Side-chain swaps in a nanobody against a Rhodopseudomonas PilZ domain-containing protein

The target is a PilZ domain-containing protein from Rhodopseudomonas, represented by this sequence: MTIPEKRKHRRVGFDRGVDAWIMSIDGTWRLTCKLRDASVEGARLVPSSLDKLKEKEFFLLLSSTGLAYRRCELAWINGDEIGVKFLRLKR

The starting binder is a nanobody, numbered sequentially along its chain: QVQLVESGGGLVQAGGSLRLSCAASGRTLLVLSMGWFRQAPGKEREFVAAISWSDGSTYYADSVKGRFTISRDNAKNTVYLQMNSLKPEDTAVYYCAASQYIRPSDDAGQYTYWGQGTQVTVSS

Predicted structure:
């Protein structure tokens, strides 16, 4: 089933962006980014270098230790910004 | 930053089949979905089919549903359009297009990169 339940998820915006990291699924590389806003379904990010983003699926690390993280898929690219969708949804 | 090259066009009899290919090269990170459009002489460009690069979800124009199949090979950065039960009205130049949005779309304005086109001619 999915009637797409159009529940508005609260979007949390961050004025200066919050420090975060993008890491490959296999852990072979990572890069810094700024988290511009987020919801339970996804986030808007500004990678430190979009040229270094090499894959369409990756982890978003919410701490420098990697203890808080989400698996992501690119949803869009616009200039220096990217949108990601969080993949690990409990069904 | 992305180059798209179509191939596989040609002349085919009505009822026949043809398979188009479109290979993407360059900065393929920017290719989050791909689609096919077509334009017959004197007509506006129309949507044919599109596919998401990540989960393979597809979207088809009503006029081709059941006859055309879009598919992909991520390792080759290539999409295919299998065209079956071809009709003379399928005659057109077929264009490959790529989008920086993962959701497949029938809106030509969402597509940033375009190929040069390949001619498909269906004779009666």
């Amino acid at each position: 089933m999915t009637i797409p339940e159009k529940r508005k998820h609260r979007r949390v915006g961050f004025d200066r962006g919050v420090d975060a990291w993008i890491m490959s699924i296999d852990g072979t590389w990572r890069l810094t980014c700024k988290l511009r806003d987020a919801s339970v379904e996804g986030a808007r990010l500004v990678p430190s270098s979009l040229d270094k983003l090499k894959e369409k699926e990756f982890f978003l690390l919410l701490s420098s230790t990697g203890l808080a993280y989400r698996r992501c898929e690119l949803a869009w690219i616009n200039g220096d910004e990217i949108g990601v969708k969080f993949l690990r949804l409990k069904r | 930053q992305v180059q798209l090259v179509e191939s596989g066009g040609g002349l085919v009899q009505a009822g026949g089949s043809l398979r188009l290919s479109c290979a993407a090269s360059g900065r393929t990170l920017l290719v989050l979905s791909m689609g096919w459009f077509r334009q017959a002489p004197g007509k506006e460009r129309e949507f044919v089919a599109a596919i998401s690069w990540s989960d393979g979800s597809t979207y088809y124009a009503d006029s081709v549903k059941g006859r055309f199949t879009i598919s992909r090979d991520n390792a080759k950065n290539t999409v295919y359009l299998q065209m079956n039960s071809l009709k003379p009205e399928d005659t057109a130049v077929y264009y490959c297009a790529a989008s920086q949005y993962i959701r497949p779309s029938d809106d030509a304005g969402q597509y940033t990169y375009w190929g040069q086109g390949t001619q498909v001619t269906v004779s009666s």

All structures and outcomes described here are computed predictions, and none has been measured in an experiment.

The first mutant, T28L+L29A+W53L, is predicted to impair binding relative to the starting design. Before the swaps, L29 in the binder's CDR1 rests against target residues L53, E55, K56 and L74. The target's K56 also meets W53 of CDR2 and is grazed by the binder's T28. Alanine would remove most of the hydrophobic bulk at position 29, a plausible cost, but the mutant cannot be placed reliably on the target and no swap is isolated.

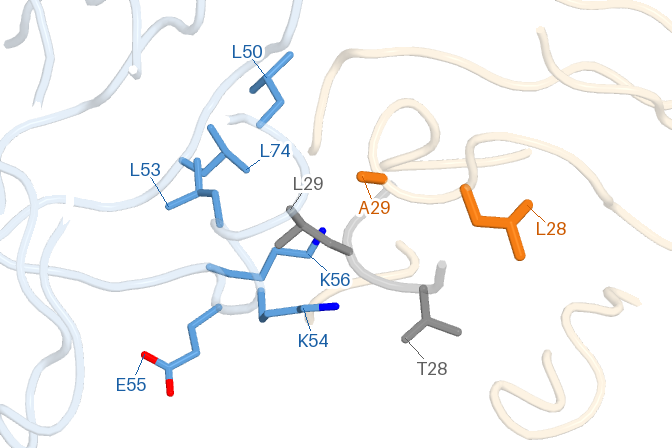
L29A and T28L near target residues L53, E55, K56 and L74, with old side chains in gray, new ones in orange and the target's residues in blue. In every panel, a dashed line is a polar contact in that particular model; the description keeps to bonds found in a majority of the models.

L32D+S54G, also made from the starting design, is expected to reduce affinity. L32 of CDR1 originally lies against the target's K56, L74, W76 and I77, while S54 of CDR2 hydrogen-bonds to its E73. No dependable complex emerges after the swaps. Aspartate would bring a charge into a largely nonpolar patch, and glycine has no hydroxyl to offer E73, so either could contribute.

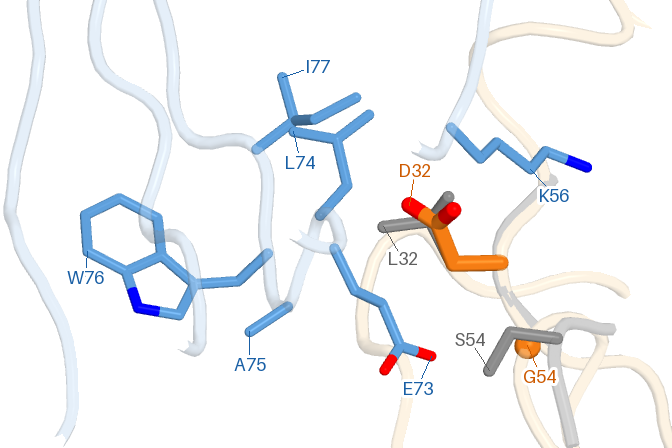
L32D and S54G, overlaid on the earlier pose, with target residues K56, E73, L74, W76 and I77.

With R27K+V31I+I102E, predicted binding is reduced. In the starting CDR1, R27 forms a salt bridge with the target's D51, and the backbone of V31 hydrogen-bonds to its K56. I102 of CDR3 leans on target residues E73 and A75 and pairs with the A75 backbone. The mutant's position is uncertain, but the CDR1 swaps are chemically mild, whereas I102E would put a negative charge beside E73, making it the likeliest cause.

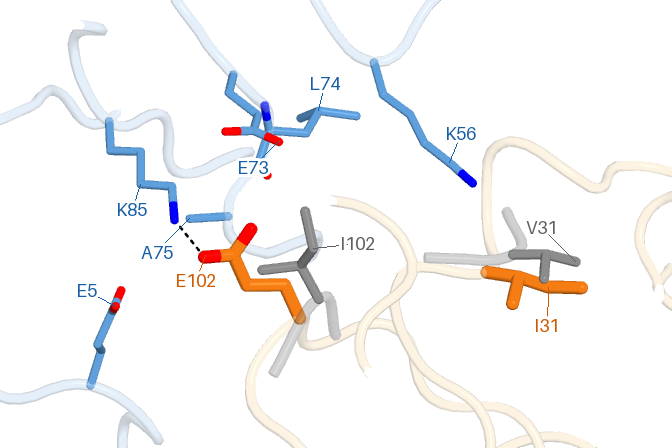
I102E and V31I with target residues K56, E73, L74 and A75.

The CDR1 pair L29K+L32Y is computed to be unfavorable. Both original leucines contact the target's K56 and L74, and L32 also reaches its W76 and I77. Lysine adds a charge to this cluster, and tyrosine adds a broad, rigid ring. The surface may prefer compact aliphatic groups, although there is no trustworthy bound structure to show how the new residues sit.

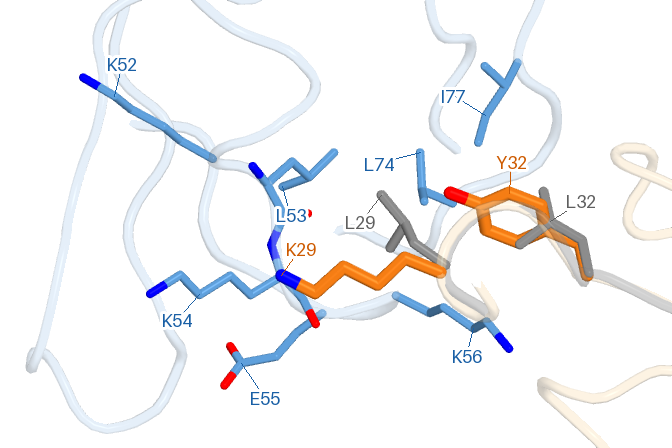
L32Y and L29K, superimposed on the earlier pose, beside target residues L53, E55, K56, L74 and I77.

R27A+L29P+I102F is predicted to impair binding. Alanine cannot keep the salt bridge from R27 to the target's D51. Proline constrains CDR1 and lacks the reach of L29 toward the target's L53 and L74, while phenylalanine needs more room than I102 takes up against its E73 and A75. Each is a possible liability, and the new contacts remain unresolved.

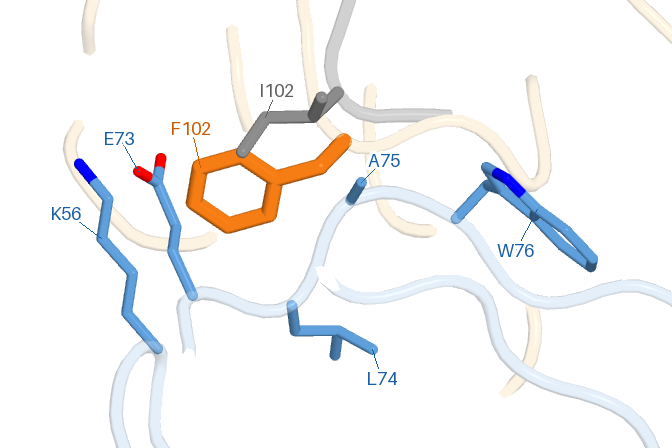
I102F with target residues E73, L74, A75 and W76.

For D55G+Q100R+Y101N, predicted binding is reduced, so the starting sequence remains the best design so far. D55 of CDR2 has no lasting contact to lose. In CDR3, however, Q100 hydrogen-bonds to the backbone of the target's I77 through both its main chain and its side chain, and Y101 lies against the target's W76. Disturbing this stretch is the more likely explanation, though the mutant has no well-defined placement.

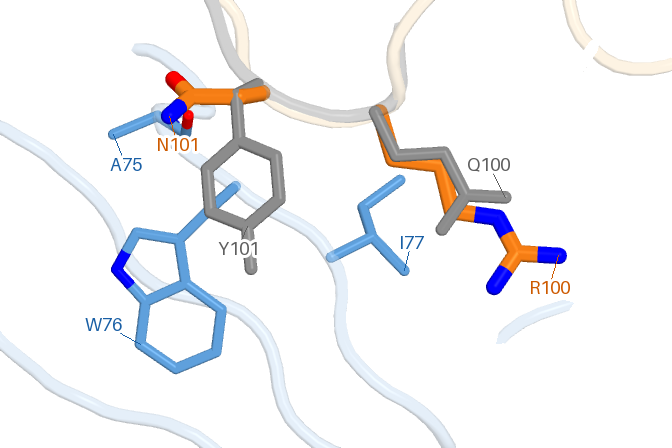
Y101N and Q100R, laid over the earlier pose, alongside target residues A75, W76 and I77.

L29I+L30R+Y101D is expected to enhance affinity, and all three swaps are carried forward. I29 keeps the contacts with target residues E55, K56 and L74 but gives up L53. R30 rests on the target's I77 as leucine did, presumably through the nonpolar stem of arginine. D101 only brushes the target's A75 and W76, where tyrosine lay against W76, and the binder's Q100 loses its side-chain hydrogen bond to the I77 backbone. These contacts do not explain the gain, and no single swap can be credited.

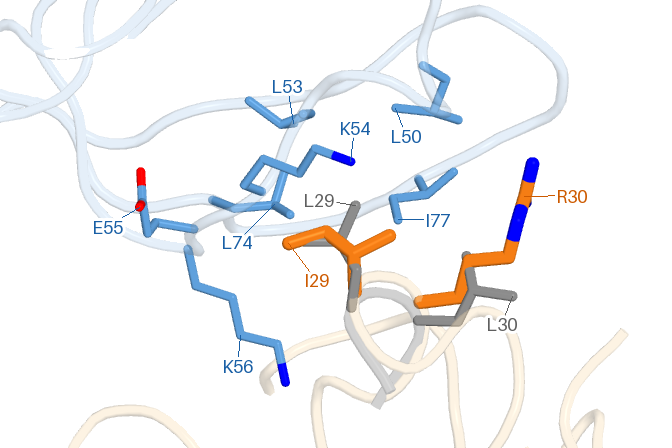
L29I and L30R among target residues L53, E55, K56, L74 and I77.

Adding W53D+S99R is predicted to improve binding greatly, and this mutant becomes the best design so far. Where tryptophan simply lay against the target's K56, D53 of CDR2 forms a salt bridge with it. Position 99 in CDR3 makes no persistent contact as either serine or arginine. Elsewhere, the binder's D101 settles against the target's W76, and I102 loses touch with the target's E73. Charge pairing with K56 is the most direct reading of the gain, but an indirect contribution from R99 cannot be excluded.

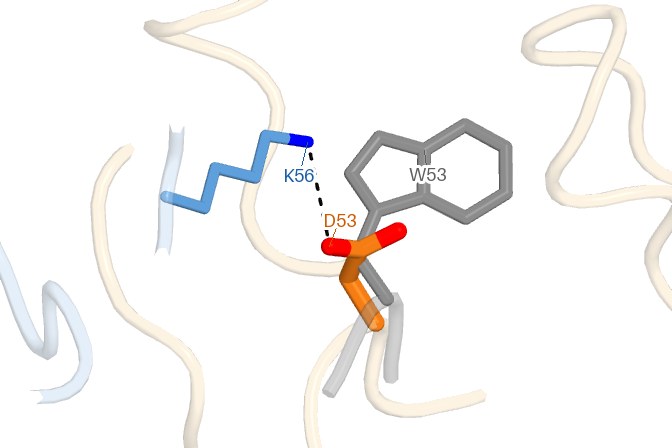
W53D beside target residue K56.

Against this new background, I29V+I102P is computed to be strongly unfavorable. Valine shortens the side chain that meets target residues E55, K56 and L74. Proline has no amide hydrogen and restricts the main chain, so it could disrupt the backbone pairing between binder position 102 and the target's A75. This remains an inference, since no convincing bound arrangement is found.

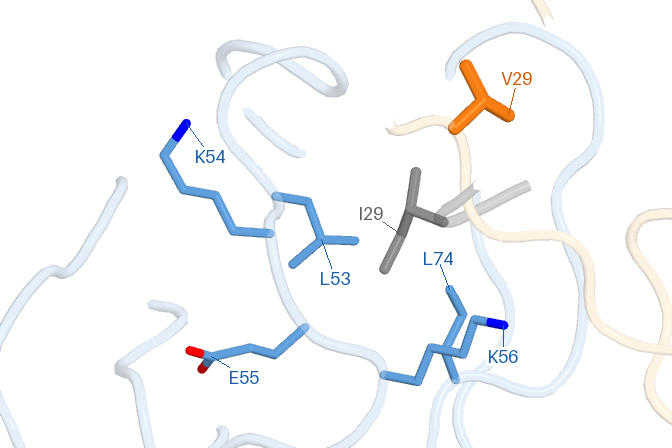
I29V, overlaid on the earlier pose, with target residues L53, E55, K56 and L74.

I29F+D53W is expected to reduce affinity sharply. Restoring tryptophan removes the charge that pairs with the target's K56, and phenylalanine may fit poorly where I29 meets its E55, K56 and L74. The mutant cannot be positioned with confidence. Because earlier designs do adopt a defined pose with W53, the ring at position 29 probably shares responsibility.

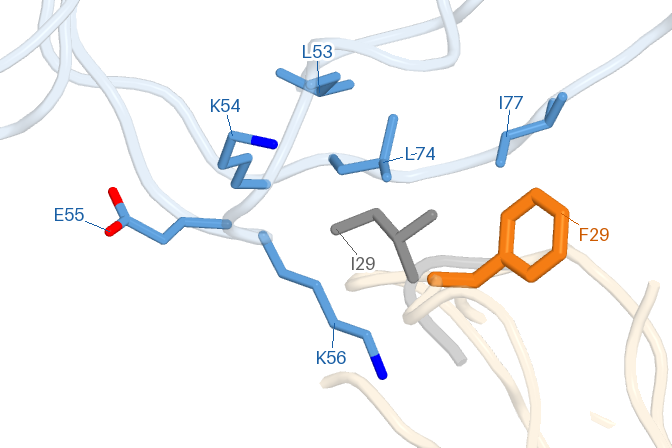
I29F, superimposed on the earlier pose, near target residues E55, K56, L74 and I77.

With I29F+D101N+I102A, predicted binding is greatly reduced. D53 is retained, yet the binder finds no reliable orientation. Besides enlarging the side chain next to the target's L74, the swaps neutralize the residue lying on its W76 and trim the one covering its A75 to a methyl group. CDR1 and CDR3 may therefore both lose their fit.

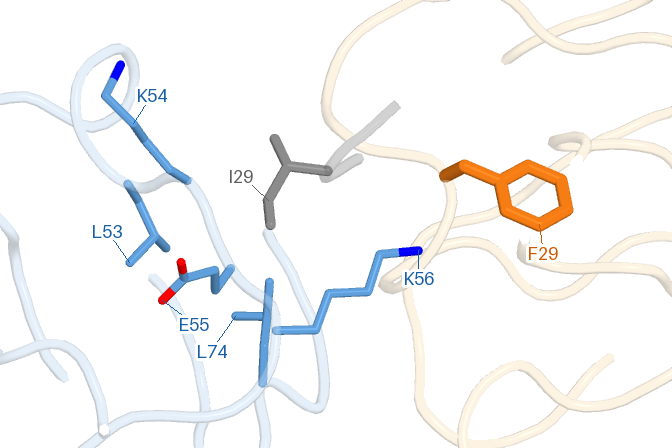
I29F, laid over the earlier pose, among target residues L53, K54, E55, K56 and L74.

I29Y+R30L+D101R is predicted to impair binding severely. The binder shifts, and Y29 contacts the target's helical residues L50 and D51 instead of E55, K56 and L74. L30 and R101 still meet the target's I77 and W76, respectively. The binder's L32 regains contact with I77, and Q100 recovers its side-chain hydrogen bond to that residue's backbone, but the backbones of T28 and V31 lose their hydrogen bonds to the target's K56. One interpretation is that the aromatic ring displaces CDR1 from K56, at a cost the recovered contacts cannot offset.

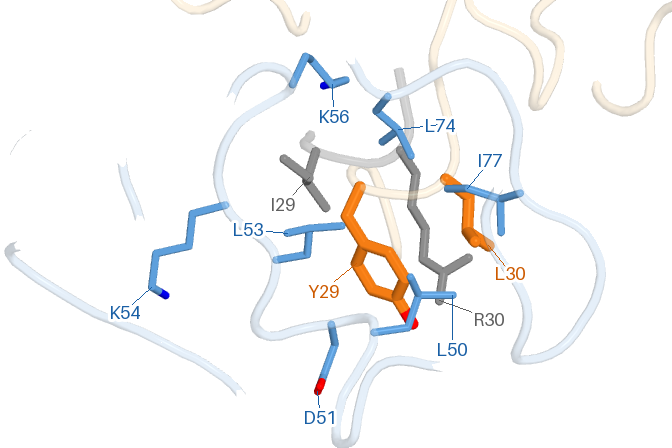
I29Y and R30L with target residues L50, D51, K56, L74 and I77.

The combination R30D+I102V is computed to be highly unfavorable. Leucine and arginine at binder position 30 both offer the target's I77 a stretch of hydrocarbon, which the short, charged aspartate largely lacks. Valine keeps the branching of I102 but has less surface to lay on the target's A75. Poorer packing at either site is plausible, although the mutant's contacts cannot be assigned.

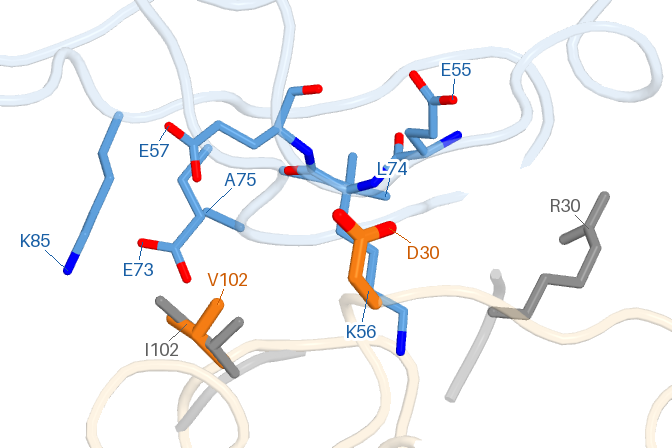
I102V and R30D, overlaid on the earlier pose, with target residues E55, K56, E73, L74 and A75.

D101T+I102L is expected to reduce affinity substantially. These neighboring CDR3 positions previously touch the target's W76 and A75, and no credible complex is obtained once they change. Leucine matches isoleucine in size and hydrophobicity, which hints that shape matters at position 102. Threonine, however, removes a charge and adds a branch next door, so the two effects cannot be separated.

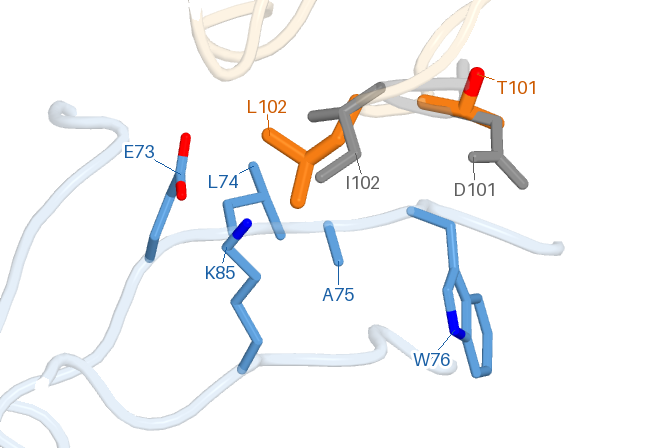
I102L and D101T, superimposed on the earlier pose, beside target residues E73, L74, A75 and W76.

For D101E+I102T, predicted binding is markedly reduced. Glutamate preserves the charge beside the target's W76 but extends it by a methylene group. Threonine preserves the branching beside its A75 but is smaller and polar. The bound geometry is uncertain, but keeping charge at 101 and branching at 102 is apparently not enough.

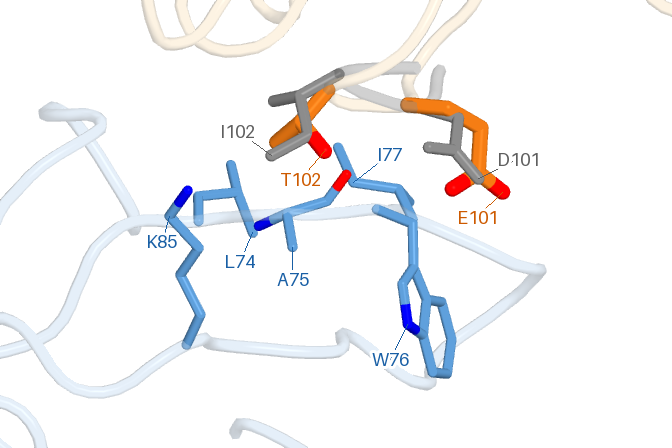
I102T and D101E, laid over the earlier pose, with target residues L74, A75, W76 and I77.

I29F+D53W+P104V is predicted to impair binding heavily. The binder moves, and F29 lies against target residues L50 and I77, away from the E55, K56 and L74 site that isoleucine occupies. W53 touches the target's K56 without a salt bridge. In CDR3, V104 just grazes the target's I3, where proline had no stable contact. The relocation of F29 resembles that of Y29 and suggests that a ring fits the original site poorly, with the lost charge pair probably adding to the cost.

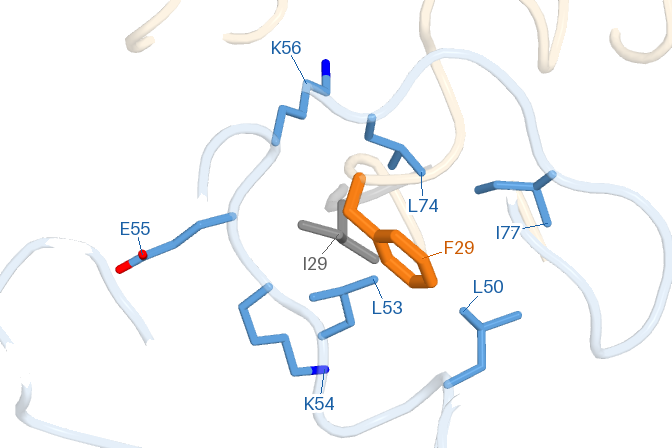
I29F with target residues L50, E55, K56, L74 and I77.

I29F+I102A is computed to be very unfavorable. The swaps replace the isoleucines that contact the target's E55, K56 and L74 on one side and its A75 on the other, and they leave no clear binding mode. Since the binder keeps both D53 and D101, these two changes suffice for a large predicted loss, though their individual shares are unknown.

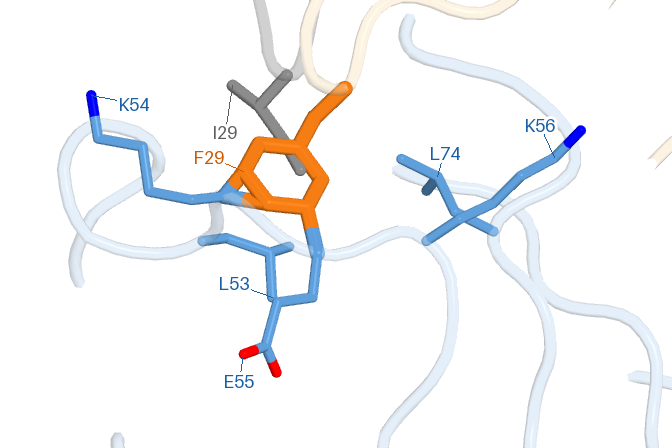
I29F near target residues L53, K54, E55, K56 and L74.

The best design overall carries L29I+L30R+W53D+S99R+Y101D. Its predicted binding is greatly improved over the start, and its interface is modelled with confidence. Its sequence is: QVQLVESGGGLVQAGGSLRLSCAASGRTIRVLSMGWFRQAPGKEREFVAAISDSDGSTYYADSVKGRFTISRDNAKNTVYLQMNSLKPEDTAVYYCAARQDIRPSDDAGQYTYWGQGTQVTVSS

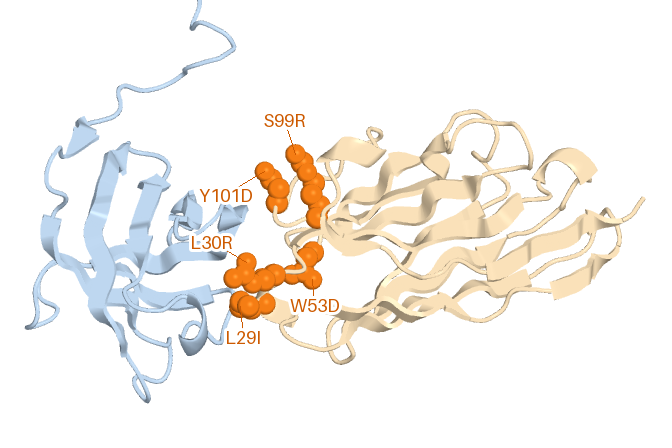
The whole final complex, with the target in pale blue, the binder in pale orange and the side chains that differ from the start as orange spheres.

The predictions favor a binder that surrounds the target's loop residue K56 and follows its strand from E73 to I77. At K56, they favor an aspartate at binder position 53, introduced together with R99, and a CDR1 that offers backbone hydrogen bonds from T28 and V31. Medium-sized aliphatic side chains, I29 and L32, cover the target's K56 and L74, while position 30 appears to need enough hydrocarbon to rest on its I77. R27 supplies a positive partner for the target's D51, and S54 a hydrogen bond to its E73. In CDR3, Q100 and I102 pair with the backbones of the target's I77 and A75, with D101 lying on W76 between them.

The changes to avoid are aromatic, charged or shortened side chains at binder position 29, aspartate at 30, aspartate or tyrosine at 32, a return to tryptophan at 53, and replacement of I102, for which every alternative tried accompanies weaker predicted binding. Because all these swaps come in combinations, the predictions speak most firmly where a pattern recurs, favoring a leucine-sized aliphatic residue at 29 and isoleucine at 102.